# Substitutions in a minibinder against UreE

The target is urease accessory protein UreE from Bacilli.

Target sequence: MIIEEIQGNIANLTAEEKSKHIEKVYLENSDLVKRIQRVTTDHGTELGIRLRQPIDLQYGDILYQDETNMIVVDVNSEDLLVIQPRTLQEMGDIAHQLGNRHLPAQFTETEMLVQYDYLVEDLLKTLGIPYSHEDRKVNKAFRHIGHSHD

Starting binder sequence: GDEFEYYYEDPNVGAFYYLLYQLKKALKKGASIEEVRKFLAYFASLFSDDFSEEELEEMAKEVFQ

Co-folded model of the target and the binder:
Amino acid sequence: MIIEEIQGNIANLTAEEKSKHIEKVYLENSDLVKRIQRVTTDHGTELGIRLRQPIDLQYGDILYQDETNMIVVDVNSEDLLVIQPRTLQEMGDIAHQLGNRHLPAQFTETEMLVQYDYLVEDLLKTLGIPYSHEDRKVNKAFRHIGHSHD
Amino acid sequence: GDEFEYYYEDPNVGAFYYLLYQLKKALKKGASIEEVRKFLAYFASLFSDDFSEEELEEMAKEVFQ
Repeated sequence: MIIEEIQGNIANLTAEEKSKHIEKVYLENSDLVKRIQRVTTDHGTELGIRLRQPIDLQYGDILYQDETNMIVVDVNSEDLLVIQPRTLQEMGDIAHQLGNRHLPAQFTETEMLVQYDYLVEDLLKTLGIPYSHEDRKVNKAFRHIGHSHD
Repeated sequence: GDEFEYYYEDPNVGAFYYLLYQLKKALKKGASIEEVRKFLAYFASLFSDDFSEEELEEMAKEVFQ
């Protein structure tokens, strides 16, 4: 089976619409940017992904669905630094340093998320900025400058 | 909108827009305009080697929209 487009995302479905049998494709963060790949679900179903559009995959993307079944993208946990600046001063200091190092980051209301790097951890300790080192699912790919869809 | 973009070609662009988003959030939570302008000037100074004054002013408009 070859998947050429995303059918939607589970975040946009009602509980009734999600009441189907669900198979999951667990992807690494680096796989989310791959438009062409072969994958196997947690139930052993093999399928090909060959997206026509230059988009990334993300958590909850629906690869296939019919009246009784759904195949959905899930993600494996990433090794993260979860950065929690307390003040605008701290936010400025760390955001500037991350930008200078060309580090992809993701942001929530209260957190900056970067992939673990011991040099970044040392920087955070030097700046005295609160952080934790966590394994966490990240819904979207960390992208680097110049990366493009194949 | 209040949504922050995660994917920027230039990490310094991304970092600066993140800081502007935080200032916009601080305004919505009741920070004074004086405090926000102080930090806006500070953030602009951090990035003065990366952007022109005109670019910084254009990006900074996001804070007060």

Every structure and outcome here is a model's prediction, and none has been tested by experiment.

1. Q: Relative to the reference (the best design so far, initially the starting binder), is the L19M variant a tighter or a looser binder? A: Far looser, by prediction. L19, in the binder's first helix, rests against target M91, G92 and A95, while the methionine variant has no reliable binding pose. This small hydrophobic patch probably suits a compact, branched side chain better than a long, flexible one.

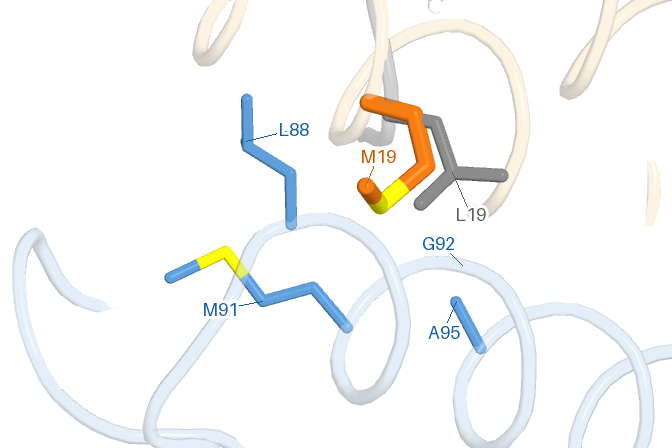
L19M beside target L88, M91, G92 and A95, with the old side chain gray, the new one orange and target residues blue. Throughout, dashed lines are the polar contacts of just the one model drawn; the discussion ignores those that don't recur across predictions.

2. Q: Would dropping Y8F from the panel mean missing a better binder? A: No, it is predicted to bind about the same. Binder loop residue Y8 only grazes target I145, and phenylalanine makes no lasting contact, so the hydroxyl appears to matter little.

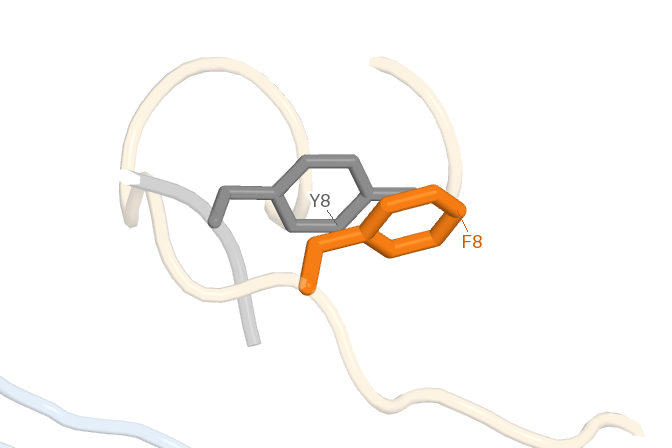
Y8F, with no target residue near enough to be drawn.

3. Q: Would you expect D50N to destabilise the complex? A: No, the complex is predicted to be stabilised, and D50N joins the reference. In the binder's second helix, D50 brushes target H96, whereas N50 brushes both H96 and N100. Binder P11 also gains packing against target L103, and binder N12 a hydrogen bond to the backbone of target G99. A neutral amide, able to donate as well as accept hydrogen bonds, may fit this polar patch better.

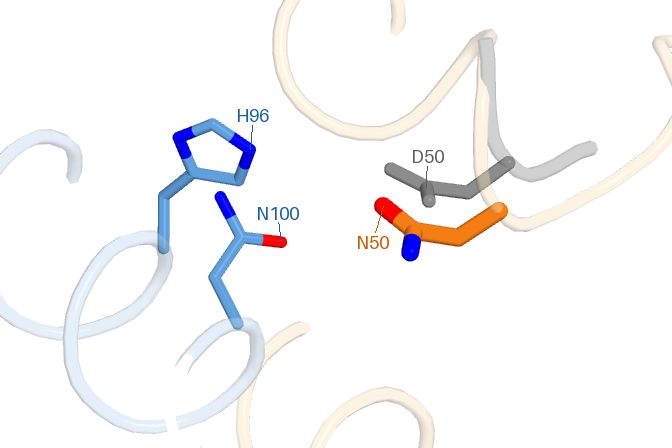
D50N beside target H96 and N100.

4. Q: If the L46T variant were built, would it beat the reference? A: Yes, the prediction is that it would, and L46T is carried forward. In the second helix, threonine keeps leucine's packing and backbone hydrogen bond with target H96 but leaves target G92, and the pose shifts. Binder N12 moves its hydrogen bond from target G99 to N100, binder Y18 bonds to the backbone of target E109, and binder L19 reaches target L88. Binder F4 and Y7 lose their packing against target F107 and R143, respectively. The benefit may come from this overall reseating.

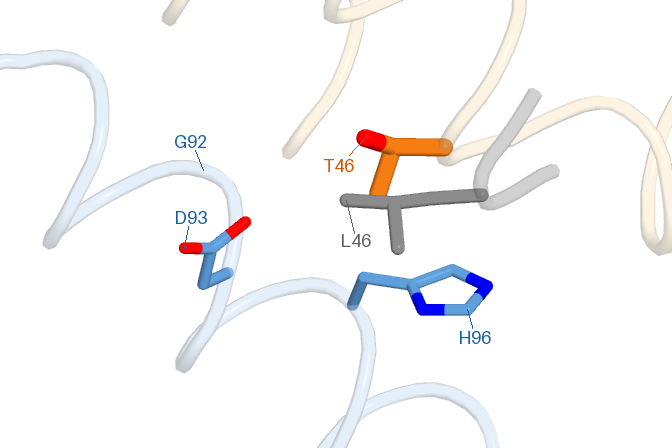
L46T beside target G92, D93 and H96.

5. Q: Is K25R affinity-enhancing, affinity-reducing or affinity-neutral? A: Strongly affinity-reducing, as modelled. This first-helix position keeps its salt bridge to target E109 and adds packing against it. However, the contacts that binder N12, Y18 and L19 gained in round 4 disappear, while packing forms against target F107, M112 and A95. That exchange may be what costs this particular design.

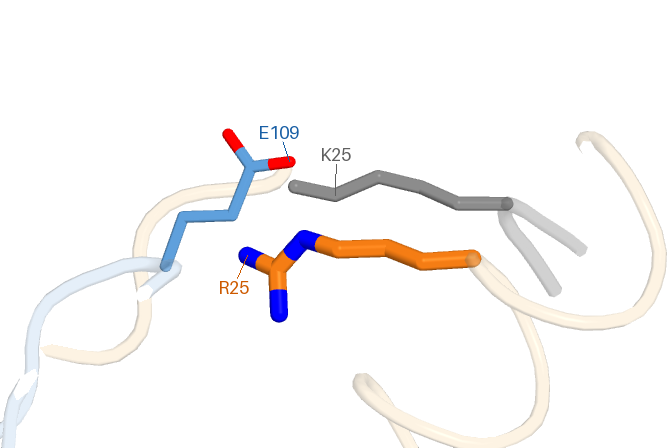
K25R beside target E109.

6. Q: Does the F43W variant bind more tightly or more loosely than the reference? A: Much more loosely, according to the prediction. F43, in the binder's second helix, lies against target L88, Q89 and G92, and tryptophan yields no convincing pose. Glycine has no side chain and lets a ring approach closely, but the space is probably too tight for a double ring.

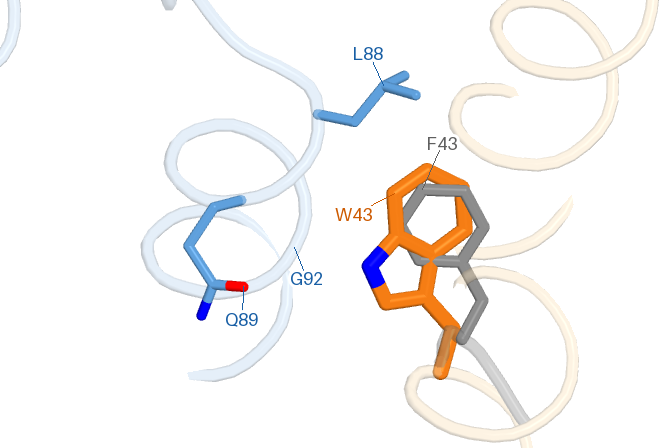
F43W beside target L88, Q89 and G92.

7. Q: If I leave out F43Y, do I miss a better binder? A: No, predicted binding declines sharply. Tyrosine adds only a hydroxyl, yet the binder can no longer be placed with confidence. The site at target L88, Q89 and G92 may lack either room or a hydrogen-bonding partner for that group.

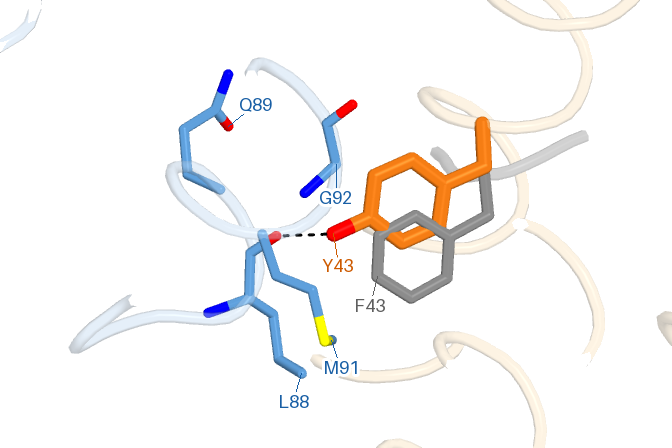
F43Y beside target L88, Q89, M91 and G92.

8. Q: Would you expect Y18V to destabilise the complex? A: Yes, severe destabilisation is predicted. Y18, in the first helix, sets its ring against target M91 and F107 and hydrogen-bonds to the backbone of target E109. Valine has neither the reach nor the hydroxyl, which plausibly explains why no dependable pose emerges.

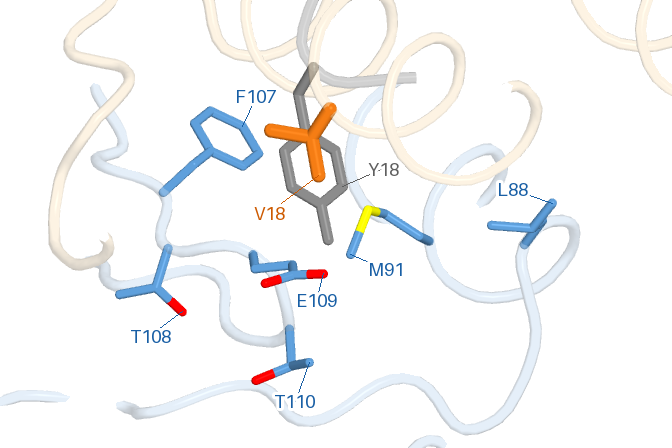
Y18V among target residues including M91, F107 and E109.

9. Q: Assuming the F47S variant were built, would it beat the reference? A: Probably not; it is predicted to fall far short. F47, in the second helix, leans on target H96, and with serine the binder's placement becomes uncertain. A small polar side chain presumably cannot replace the broad surface that a ring offers histidine.

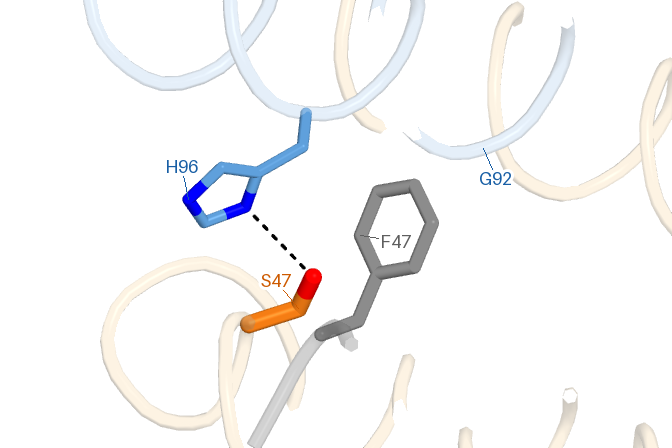
F47S beside target G92 and H96.

10. Q: How would you categorise T46A: affinity-enhancing, affinity-reducing or affinity-neutral? A: Affinity-reducing, by a large computed margin. Alanine retains the packing and backbone hydrogen bond with target H96, but the pose shifts. The round 4 gains at binder N12, Y18 and L19 give way to packing against target M112, A95 and M91. Alanine may be too small to keep the binder well seated.

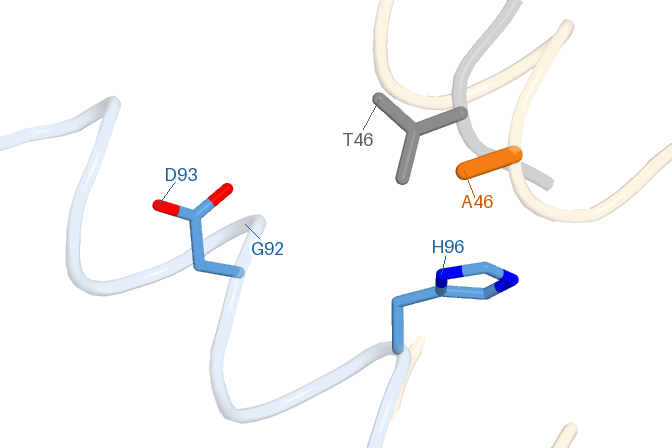
T46A beside target G92, D93 and H96.

11. Q: Next to the reference, is the F43L variant tighter or looser? A: Far looser in the model. Leucine holds none of phenylalanine's contacts with target L88, Q89 and G92. Binder F39 replaces binder L23 against target L88, and binder Y42 rearranges its hydrogen bonds toward the target backbone. Together with rounds 6 and 7, this suggests that position 43 needs phenylalanine's flat shape and size as well as its hydrophobicity.

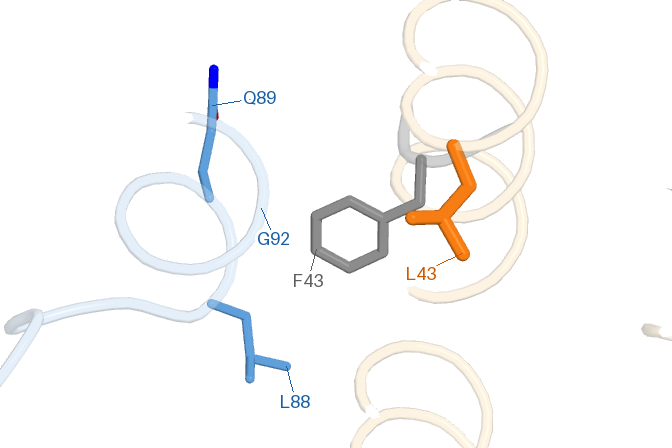
F43L beside target L88, Q89 and G92.

12. Q: Would dropping F39D from the panel mean missing a better binder? A: Yes, keep it; it is predicted to bind better and becomes the reference. In the second helix, F39 only skims target Q89, whereas aspartate hydrogen-bonds to it, and binder Y42 gives up its own bond to that residue. A polar partner for the glutamine seems more useful here than a scarcely engaged ring.

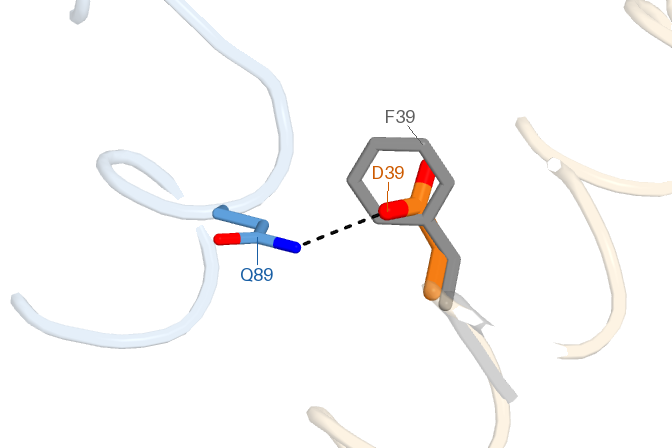
F39D beside target Q89.

13. Q: With D39 now in the binder, would you expect K25R to destabilise the complex? A: No, predicted stability stays about the same, and K25 remains. Arginine packs against target E109 without lysine's salt bridge, and binder E5 loses its salt bridge to target K140. These contacts do not explain the contrast with round 5, but a substitution's effect evidently can depend on the design that receives it.

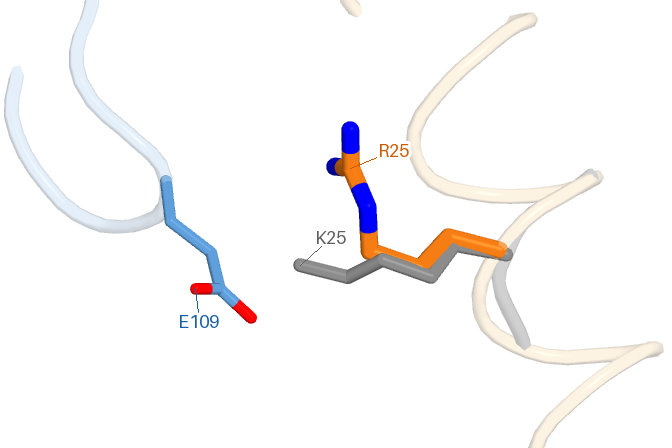
K25R beside target E109.

14. Q: If built, would the T46L variant outbind the reference? A: Probably not; they are predicted to be about even, so T46 stays. Leucine regains target G92 and keeps the contacts with H96, while the bridge from binder E5 to target K140 is lost. Threonine's advantage in round 4 therefore seems to depend on context, since it is no longer apparent alongside binder D39.

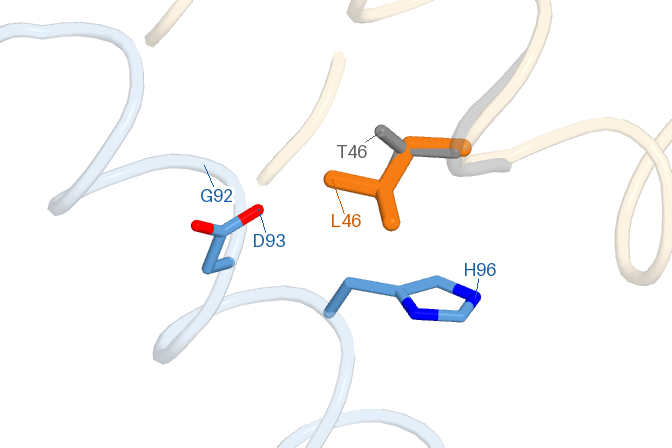
T46L beside target G92, D93 and H96.

15. Q: Does Y6E count as affinity-enhancing, affinity-reducing or affinity-neutral? A: Affinity-neutral, as computed. Neither residue at this binder loop position touches the target consistently, which probably explains the tolerance. Binder E5 again loses its bridge to target K140 at no evident cost.

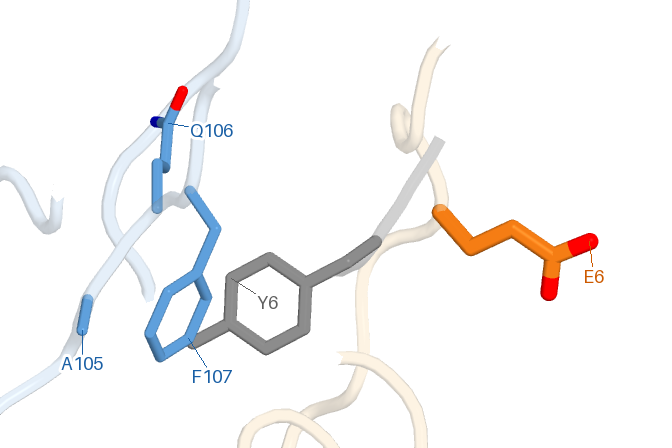
Y6E beside target A105, Q106 and F107.

16. Q: Is the E9P variant a tighter or a looser binder than the reference? A: Neither; predicted affinity roughly matches. Binder loop residue E9 lightly touches target I145, H147 and H149, and proline grazes only I145. The bridge from binder E5 to target K140 is lost too, suggesting that these peripheral contacts contribute little.

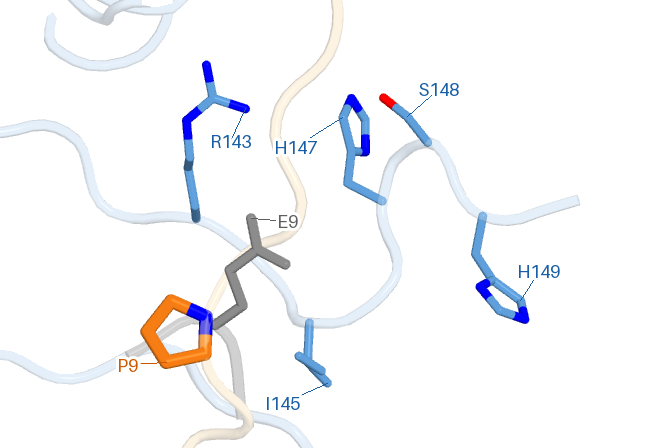
E9P near target R143, I145, H147, S148 and H149.

17. Q: If I set E9D aside, do I miss a better binder? A: No, it is expected to bind about the same. Aspartate keeps the negative charge on a shorter side chain and makes only glancing contact with target R143, I145 and S148. One set of marginal contacts appears as good as the other.

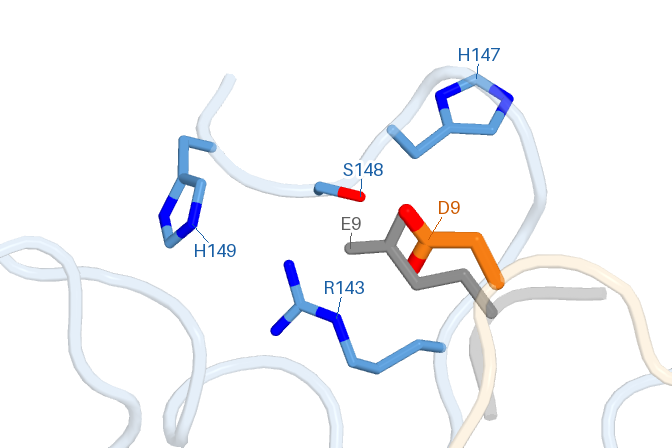
E9D near target R143, H147, S148 and H149.

18. Q: Would you expect Q22W to destabilise the complex? A: Yes, the modelled complex is greatly destabilised. Q22, in the first helix, sits against target L88, and tryptophan keeps that contact while also reaching target E109. The contacts alone do not explain the decline, though the bulky ring may intrude where binder Y18 and K25 engage that glutamate.

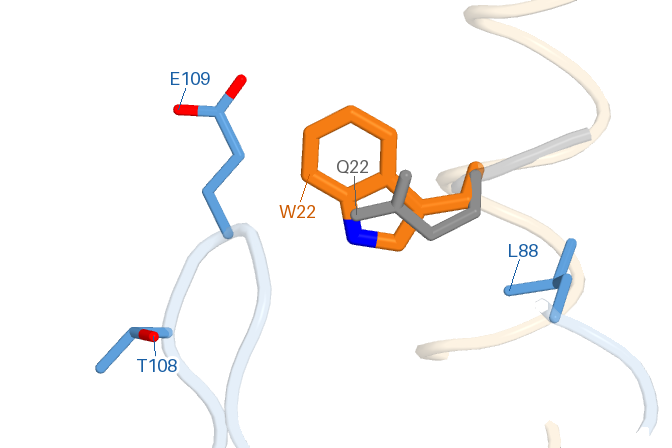
Q22W beside target L88, T108 and E109.

The best design of the series carries F39D, L46T and D50N, and is predicted to bind far better than the start.

Final binder sequence: GDEFEYYYEDPNVGAFYYLLYQLKKALKKGASIEEVRKDLAYFASTFSDNFSEEELEEMAKEVFQ

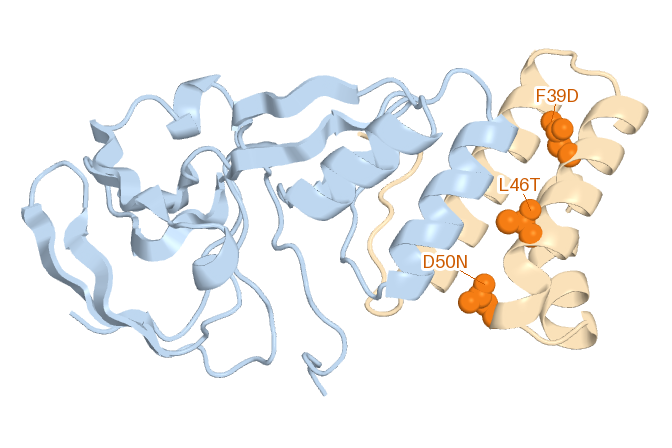
The whole final complex, with the target pale blue, the binder pale orange and the side chains that differ from the start as orange spheres.

The predictions favor a closely fitted hydrophobic core: binder L19 and F43 over target L88 and G92, binder Y18 against target M91 and F107 with hydrogen bonds to the nearby backbone, and binder F47 against target H96. At binder position 46, threonine or leucine serves once D39 is present, while alanine fares badly where tried.

Around that core, they favor polar partners: aspartate at binder position 39 for target Q89, and asparagine at 50, which in the final design hydrogen-bonds to target H96 and N100. Lysine at binder position 25 is the safer partner for target E109. Binder loop positions 6, 8 and 9 tolerate the substitutions tried without benefiting. The predictions argue against shrinking the binder's rings at 18 and 47, replacing F43 even with a close relative, or placing methionine at 19 or tryptophan at 22.